Side chains at the interface of a minibinder and a virulence factor domain

Our target is a virulence factor domain-containing protein from Alphaproteobacteria, with this sequence: MANLITLYWRDIPAQVIAERGRGRNREQAKIELPKRFSIAIDAAAMRDGADGTDDYLAEWRRADPVTCGEDLDAEARMHAEKLEHDYPSERVKLLVENGGFQPNN

Our starting design is a minibinder of 73 residues: MKFSDYSEEKQQRLYEGARNFIFIVFNLEPEDWSEEIIRKRARDVKERMKKYIDDDNFAEYLVRELKKWLKEQ

The two are predicted to dock like this:
């Protein structure tokens, strides 16, 4: 059984992992989202204050895993494409303006 | 900025953030950690934070605190 895991910094997605197994036998396929997401994370972290160093390190999180198919590369790619579609530039800009958090609207 | 210039409270927050970063980004469970891996990951964090904290004392602090934390697990 394989799982999809999305890595976020606050509410900004950064990476998709499809994996199965545990420990040293763990198989993984990882997809980094396009650079605009890491740029957004950097921008949001800097908006929090003079040395957003604490938040930058502390605010990484994993979303709850979701069961996926056994073709890890295909699963990770499909989910990354969905995230690119679900997070257009205007949504990401709002996340940055709100410190990386999803607005309550 | 030098790591030793931060308050003890800030140093603790940086350690906790680094620990979080290591577990989340490197996807490691505590039982998989060796001295070699701890040192490697501490250096990785130091390099990631280099533009803010360029100080070997930060990496050494992380190694010490991670080893202590792992004994408590």
């Amino acid at each position: 059984m394989a799982n999809l895991i999305t890595l976020y910094w606050r509410d900004i997605p950064a990476q998709v992992i499809a994996e199965r197994g545990r420990g040293r036998n763990r198989e993984q396929a990882k997809i980094e989202l396009p650079k605009r997401f890491s740029i957004a994370i950097d921008a949001a972290a800097m908006r929090d204050g003079a040395d957003g160093t604490d938040d930058y390190l502390a605010e990484w999180r994993r979303a709850d895993p979701v069961t996926c198919g056994e073709d890890l590369d295909a699963e990770a790619r499909m989910h990354a494409e969905k995230l690119e579609h679900d997070y257009p530039s205007e949504r990401v800009k709002l996340l940055v303006e709100n410190g990386g958090f999803q607005p309550n609207n | 900025m030098k790591f030793s210039d931060y308050s003890e409270e800030k140093q603790q927050r940086l350690y906790e953030g680094a620990r979080n970063f290591i577990f989340i980004v490197f996807n490691l469970e505590p039982e998989d950690w060796s001295e070699e891996i701890i040192r490697k990951r501490a250096r990785d964090v130091k390099e990631r934070m280099k533009k803010y904290i360029d100080d070997d004392n930060f990496a050494e602090y992380l190694v010490r605190e991670l080893k202590k934390w792992l004994k408590e697990q």

The site runs from a helical stretch of the target, with acidic Asp54 beside Thr53, Tyr56 and Leu57, into a strand carrying Trp60, Arg61 and Arg62. The binder meets it with two helices and the loop between them. Every complex here is a model, and every binding outcome is predicted from those models rather than measured. We compare each mutant with the reference, the best design so far.

We begin on the binder's first helix with G17V+I24E. Gly17 grazes target Leu57 and Ala58, while Ile24 rests against target Trp60, Arg61 and Arg62. Built from the starting design, this mutant is predicted to be the weaker binder. It has no reliable placement on the target. Crowding at position 17 or a charge in a packing position could each be responsible.

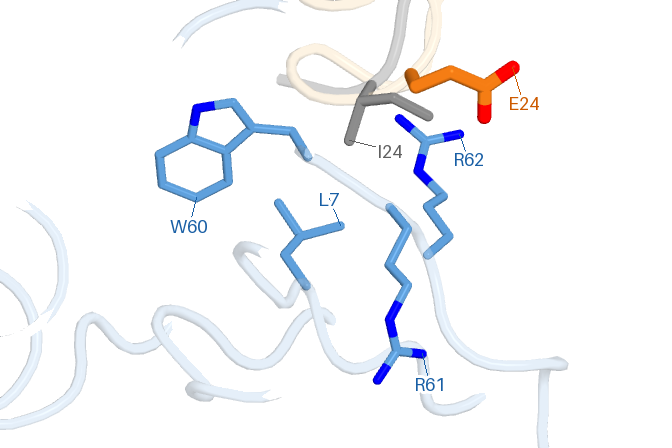
I24E is overlaid on the reference pose near target Trp60, Arg61 and Arg62, with the old side chain gray, the new one orange and target residues blue. Only one of the repeated predictions is pictured each time, with dashes for its possible hydrogen bonds; a bond that most other predictions lack is treated as absent in the text.

Now look at Y6N+F21Q. Tyr6, in a loop, has no lasting target contact, and Phe21, on the first helix, lies against target Leu57 and Trp60. The prediction is reduced binding, with an uncertain pose. Polar glutamine probably suits that hydrophobic patch poorly, though Y6N may contribute.

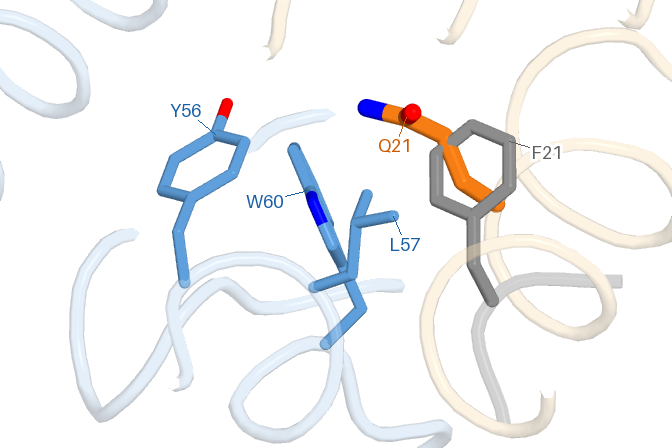
F21Q is shown with target Tyr56, Leu57 and Trp60.

E29L alters the connecting loop, where Glu29 just brushes target Arg26. The mutation is expected to hurt binding. No dependable pose emerges, and so faint a contact explains little, although a negative charge may be useful near the target's arginines.

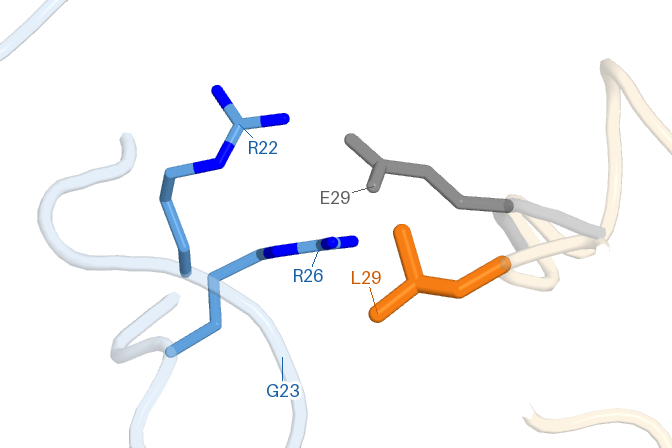
E29L is overlaid on the reference pose beside target Arg22, Gly23 and Arg26.

In S34D+R48K, loop residue Ser34 has no regular partner, while Arg48, on the second helix, leans on target Tyr56. Relative to the reference, the pair makes a far better binder in the prediction. Lys48 keeps the packing and adds a hydrogen bond to Tyr56, while Asp34 makes no steady contact. The shorter lysine may fit the tyrosine better, but we cannot separate the two mutations. Both go forward in the new reference.

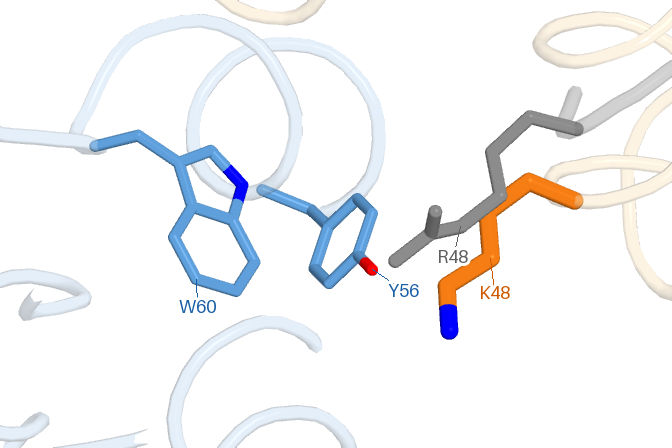
R48K is shown with target Tyr56 and Trp60.

L14E+G17I takes us back to the first helix, where Leu14 sits against target Thr53 and Asp54, and Gly17 skims target Leu57 and Ala58. Predicted affinity is severely compromised, and the pose is unresolved. Glutamate may be repelled by Asp54, and isoleucine may need room that glycine does not.

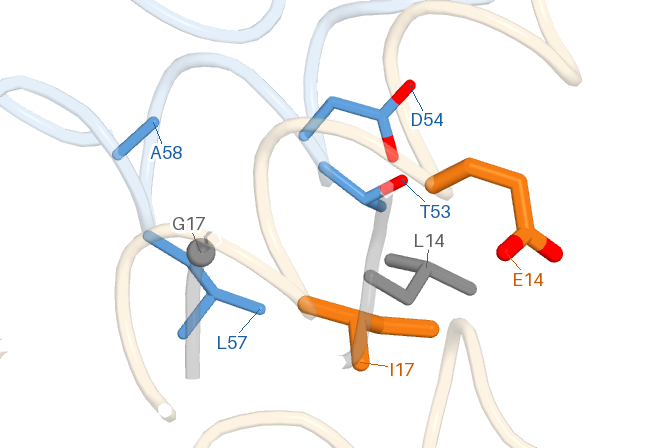
L14E+G17I is overlaid on the reference pose with target Thr53, Asp54, Leu57 and Ala58.

L14I+K48F changes that same leucine along with the lysine bonded to target Tyr56. It is a large loss for modelled binding, leaving no trustworthy pose. Phenylalanine cannot supply the lysine's hydrogen bond, and isoleucine branches closer to the backbone than leucine, so either might spoil the fit.

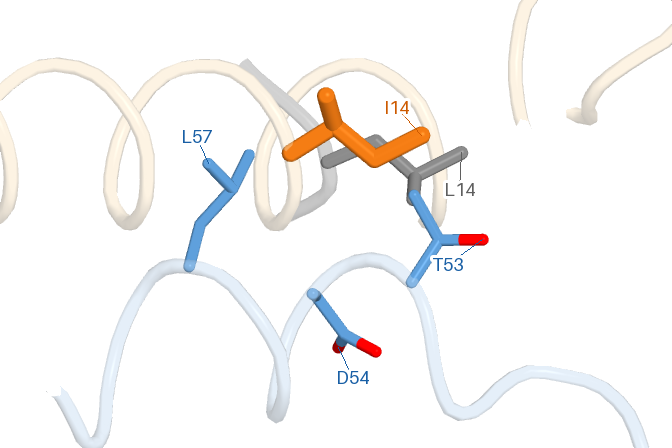
L14I is shown with target Thr53, Asp54 and Leu57.

K10E reverses a charge on the first helix. Lys10 forms salt bridges with target Asp51 and Asp54, and hydrogen bonds with target Thr53 and the Ala50 backbone. This mutant is computed to be much the weaker binder. Its placement is uncertain, but repulsion between glutamate and the aspartates is a likely cause.

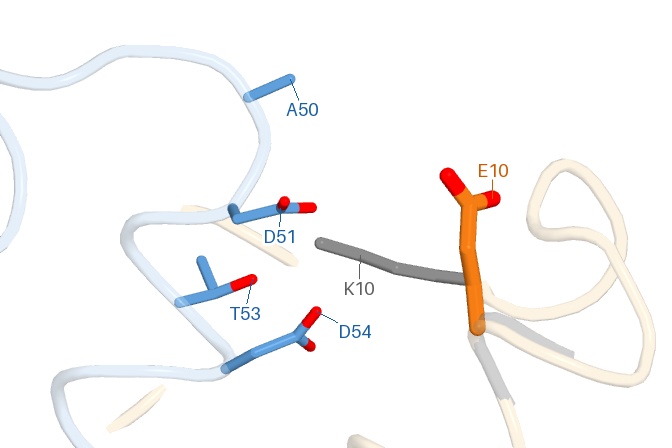
K10E is overlaid on the reference pose among target Ala50, Asp51, Thr53 and Asp54.

Consider Y52V, on the second helix, where Tyr52 covers target Met46 and Thr53. The predicted effect is reduced binding. Val52 touches target Gly52 instead. The binder's loop picks up contacts, but its Lys10 and Leu14 lose their hold on target Thr53, and its Met49 leaves target Tyr56. The large ring probably helps seat this end of the interface.

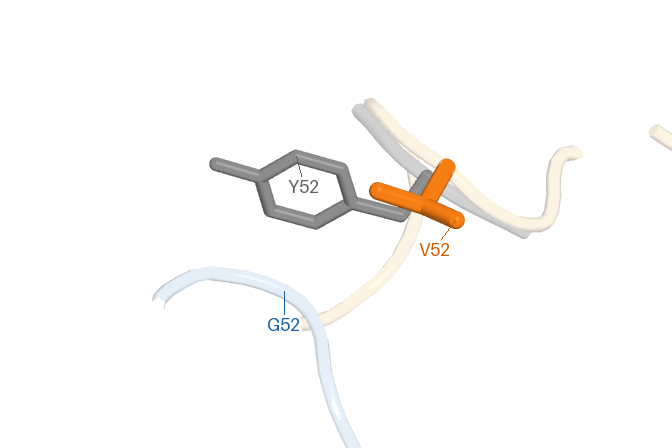
Y52V is shown near target Gly52, with the reference binder overlaid on the mutant's pose.

M49L changes a second-helix residue nestled among target Thr53, Tyr56 and Leu57. In the model, this hurts binding. Leu49 reaches only Leu57, and binder Lys10 loses its hydrogen bond to Thr53. Methionine's longer, flexible chain seems better able to span the patch.

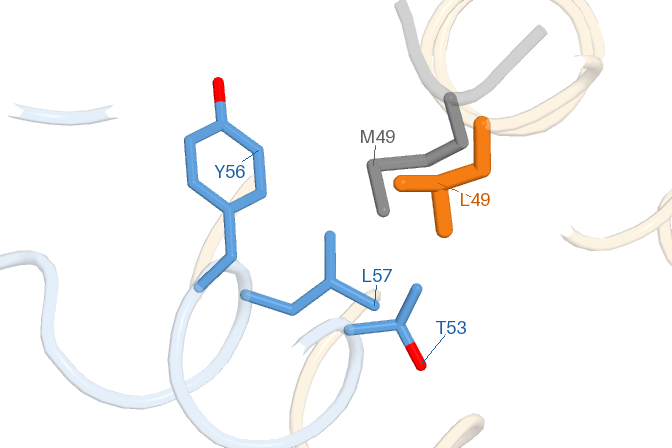
M49L is shown with target Thr53, Tyr56 and Leu57.

K10R keeps the positive charge that faces target Asp51 and Asp54. Relative to the reference, it is predicted to make a far poorer binder, with no convincing pose. Taken with K10E, this suggests that charge alone is not enough, and that lysine's compact tip fits where arginine's broad one does not.

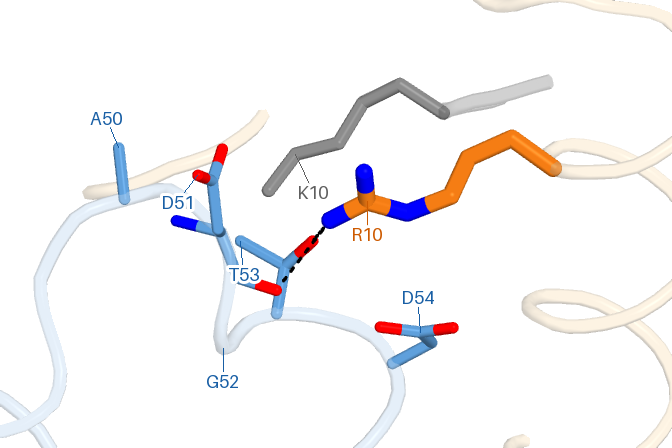
K10R is shown with the target stretch from Ala50 to Asp54.

W33L replaces a loop tryptophan that has no persistent target contact. Predicted affinity is greatly improved. Leu33 itself only grazes target Arg24, but binder Asn27 gains packing with target Ile17 and a hydrogen bond to target Gln28, and binder Asp32 forms a salt bridge with target Arg26. Binder Lys48 gives up its hydrogen bond to Tyr56. The benefit looks indirect, as though a smaller side chain lets the loop settle onto the target. W33L joins the reference.

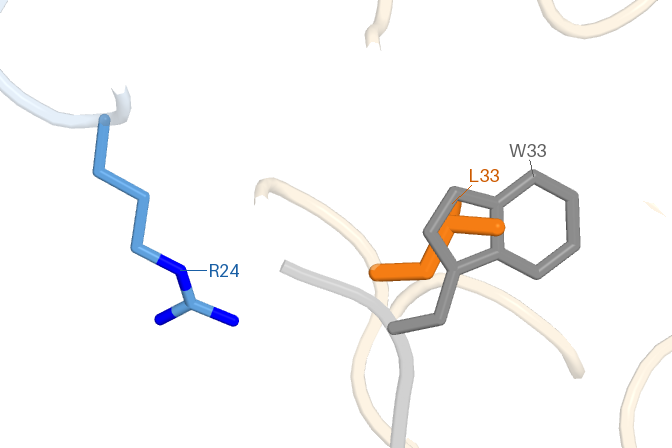
W33L is shown beside target Arg24.

Next comes F23M+D34L. In this reference, Phe23 on the first helix hydrogen bonds through its backbone to target Arg62, and Asp34 forms a salt bridge with target Arg24. The pair is a large predicted loss for binding. Met23 merely brushes target Lys30 and Arg62, Leu34 has no partner, and the binder shifts. It gains some contacts at target Asp54, but its Arg13 loses the salt bridge there, and its Asn20 loses hydrogen bonds to the backbone of target Leu57 and Ala58. Either mutation could cause the shift.

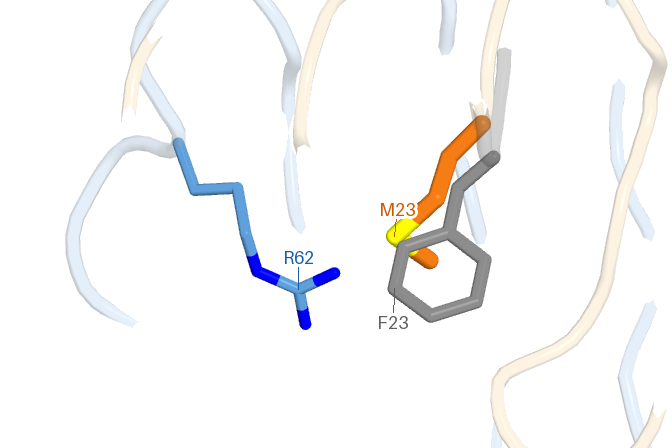
F23M is shown near target Arg62, with the reference binder overlaid on the mutant's pose.

R13A+L14E changes first-helix neighbours, with Arg13 paired to target Asp54 and Leu14 resting on target Thr53. The resulting mutant is expected to bind much more weakly, and it cannot be placed reliably. Removing a positive charge and adding a negative one plausibly mismatches this acidic patch.

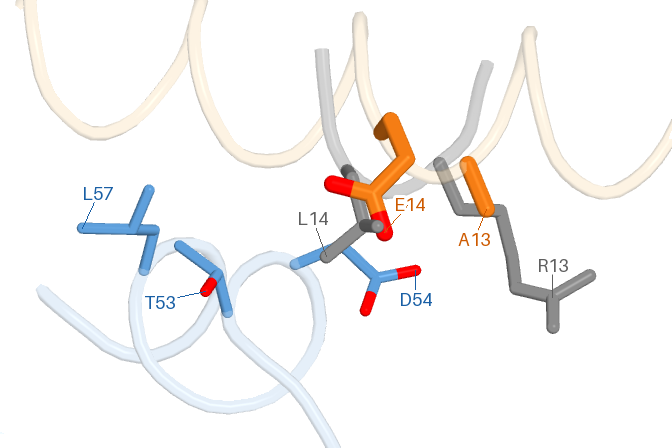
R13A+L14E is shown with target Thr53, Asp54 and Leu57.

Turn to E29I, at a loop glutamate that now forms a salt bridge with target Arg62. The prediction is sharply reduced binding, without a settled pose. Like leucine earlier, isoleucine offers no charge to the nearby arginines, which may explain both results.

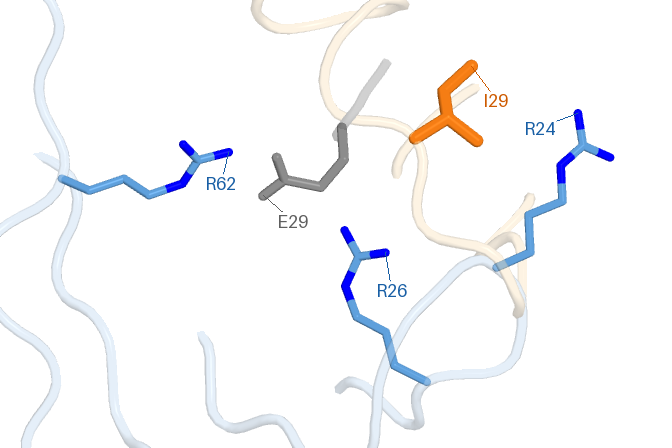
E29I is overlaid on the reference pose near target Arg24, Arg26 and Arg62.

N20M+I24Q lies on the first helix. Asn20 hydrogen bonds to the backbone of target Leu57, Ala58 and Trp60, and Ile24 lies along the target strand from Trp60 to Arg62. The change badly hurts computed binding. Met20 finds no stable contact and Gln24 scarcely reaches the strand, while contacts elsewhere rearrange. The likely cost is losing a polar anchor and hydrophobic packing together.

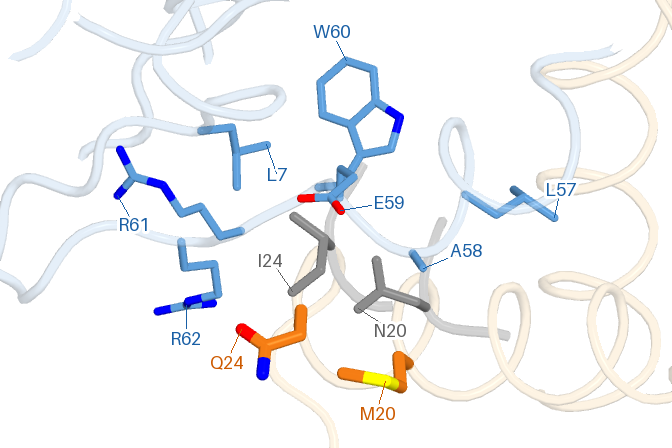
N20M+I24Q is shown with target Leu7 and the stretch from Leu57 to Arg62.

In F26V+E29Y, Phe26 ends the first helix with a backbone hydrogen bond to target Lys30, and Glu29 pairs with target Arg62. Against the reference, this is modelled as a far poorer binder, and its pose is in doubt. Losing the charge at position 29 again fits the result, though valine might also disturb the helix end.

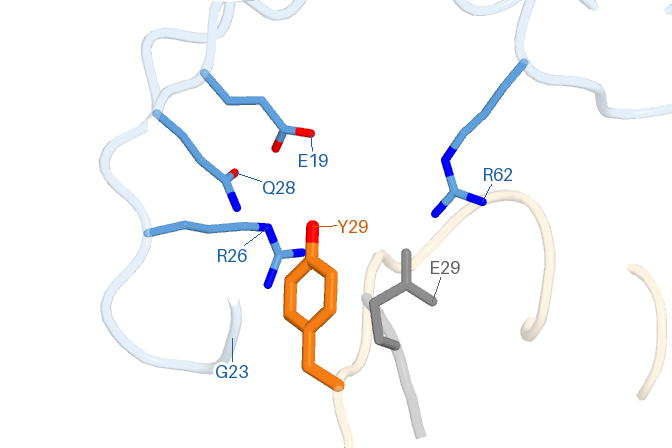
E29Y is overlaid on the reference pose near target Glu19, Arg26, Gln28 and Arg62.

D32Q+Y52N changes the loop aspartate paired with target Arg26 and the tyrosine lying over target Met46 and Thr53. Predicted affinity is compromised. Gln32 only skims target Gly23 and Arg26, and Asn52 hardly meets Thr53. The missing charge and the missing ring may both contribute.

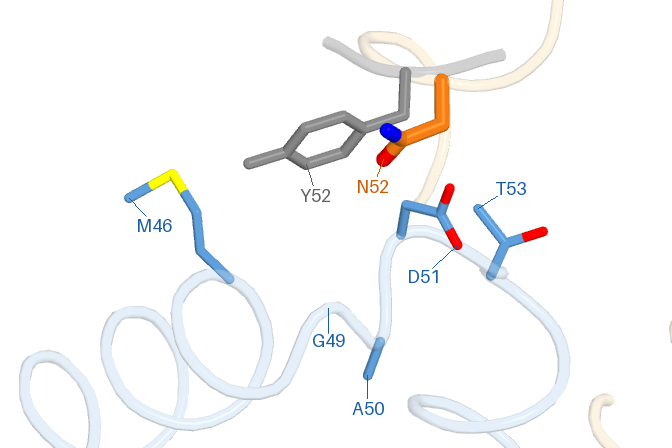
Y52N is shown with target Met46, Ala50, Asp51 and Thr53.

The best design of the series carries W33L+S34D+R48K and is predicted to bind far better than the start, with a confidently modelled interface. Its sequence is: MKFSDYSEEKQQRLYEGARNFIFIVFNLEPEDLDEEIIRKRARDVKEKMKKYIDDDNFAEYLVRELKKWLKEQ

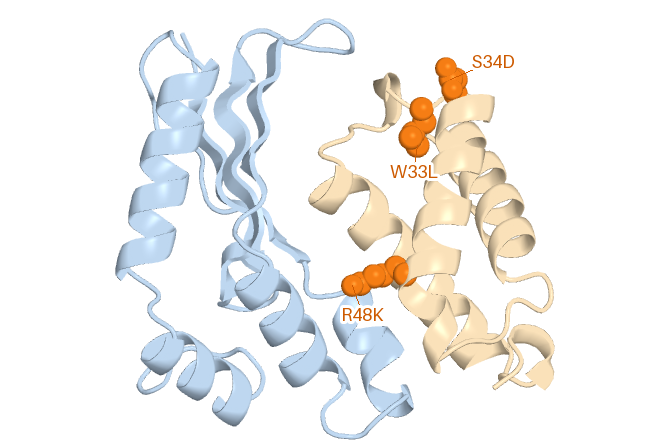
The whole complex shows the target in pale blue and the binder in pale orange, with the side chains of W33L+S34D+R48K as orange spheres.

So what does this target want? At the centre, the predictions favor hydrophobic side chains: binder Phe21, Ile24 and Met49 across target Tyr56, Leu57 and Trp60, with binder Leu14 and Tyr52 against target Thr53. They also favor Asn20 to bond with the target backbone, Lys48 beside target Tyr56, and a tiny residue at position 17. Among these, only positions 49 and 52 are tested alone.

At the edges, the predictions favor complementary charge. Binder Lys10, specifically a lysine, and Arg13 face target Asp54, while binder Glu29, Asp32 and Asp34 meet target Arg62, Arg26 and Arg24, respectively. That loop engages more fully with leucine than with tryptophan at position 33. The models argue against acids facing the acidic patch, uncharged replacements for the loop's acids, and polar or shorter side chains in the hydrophobic centre.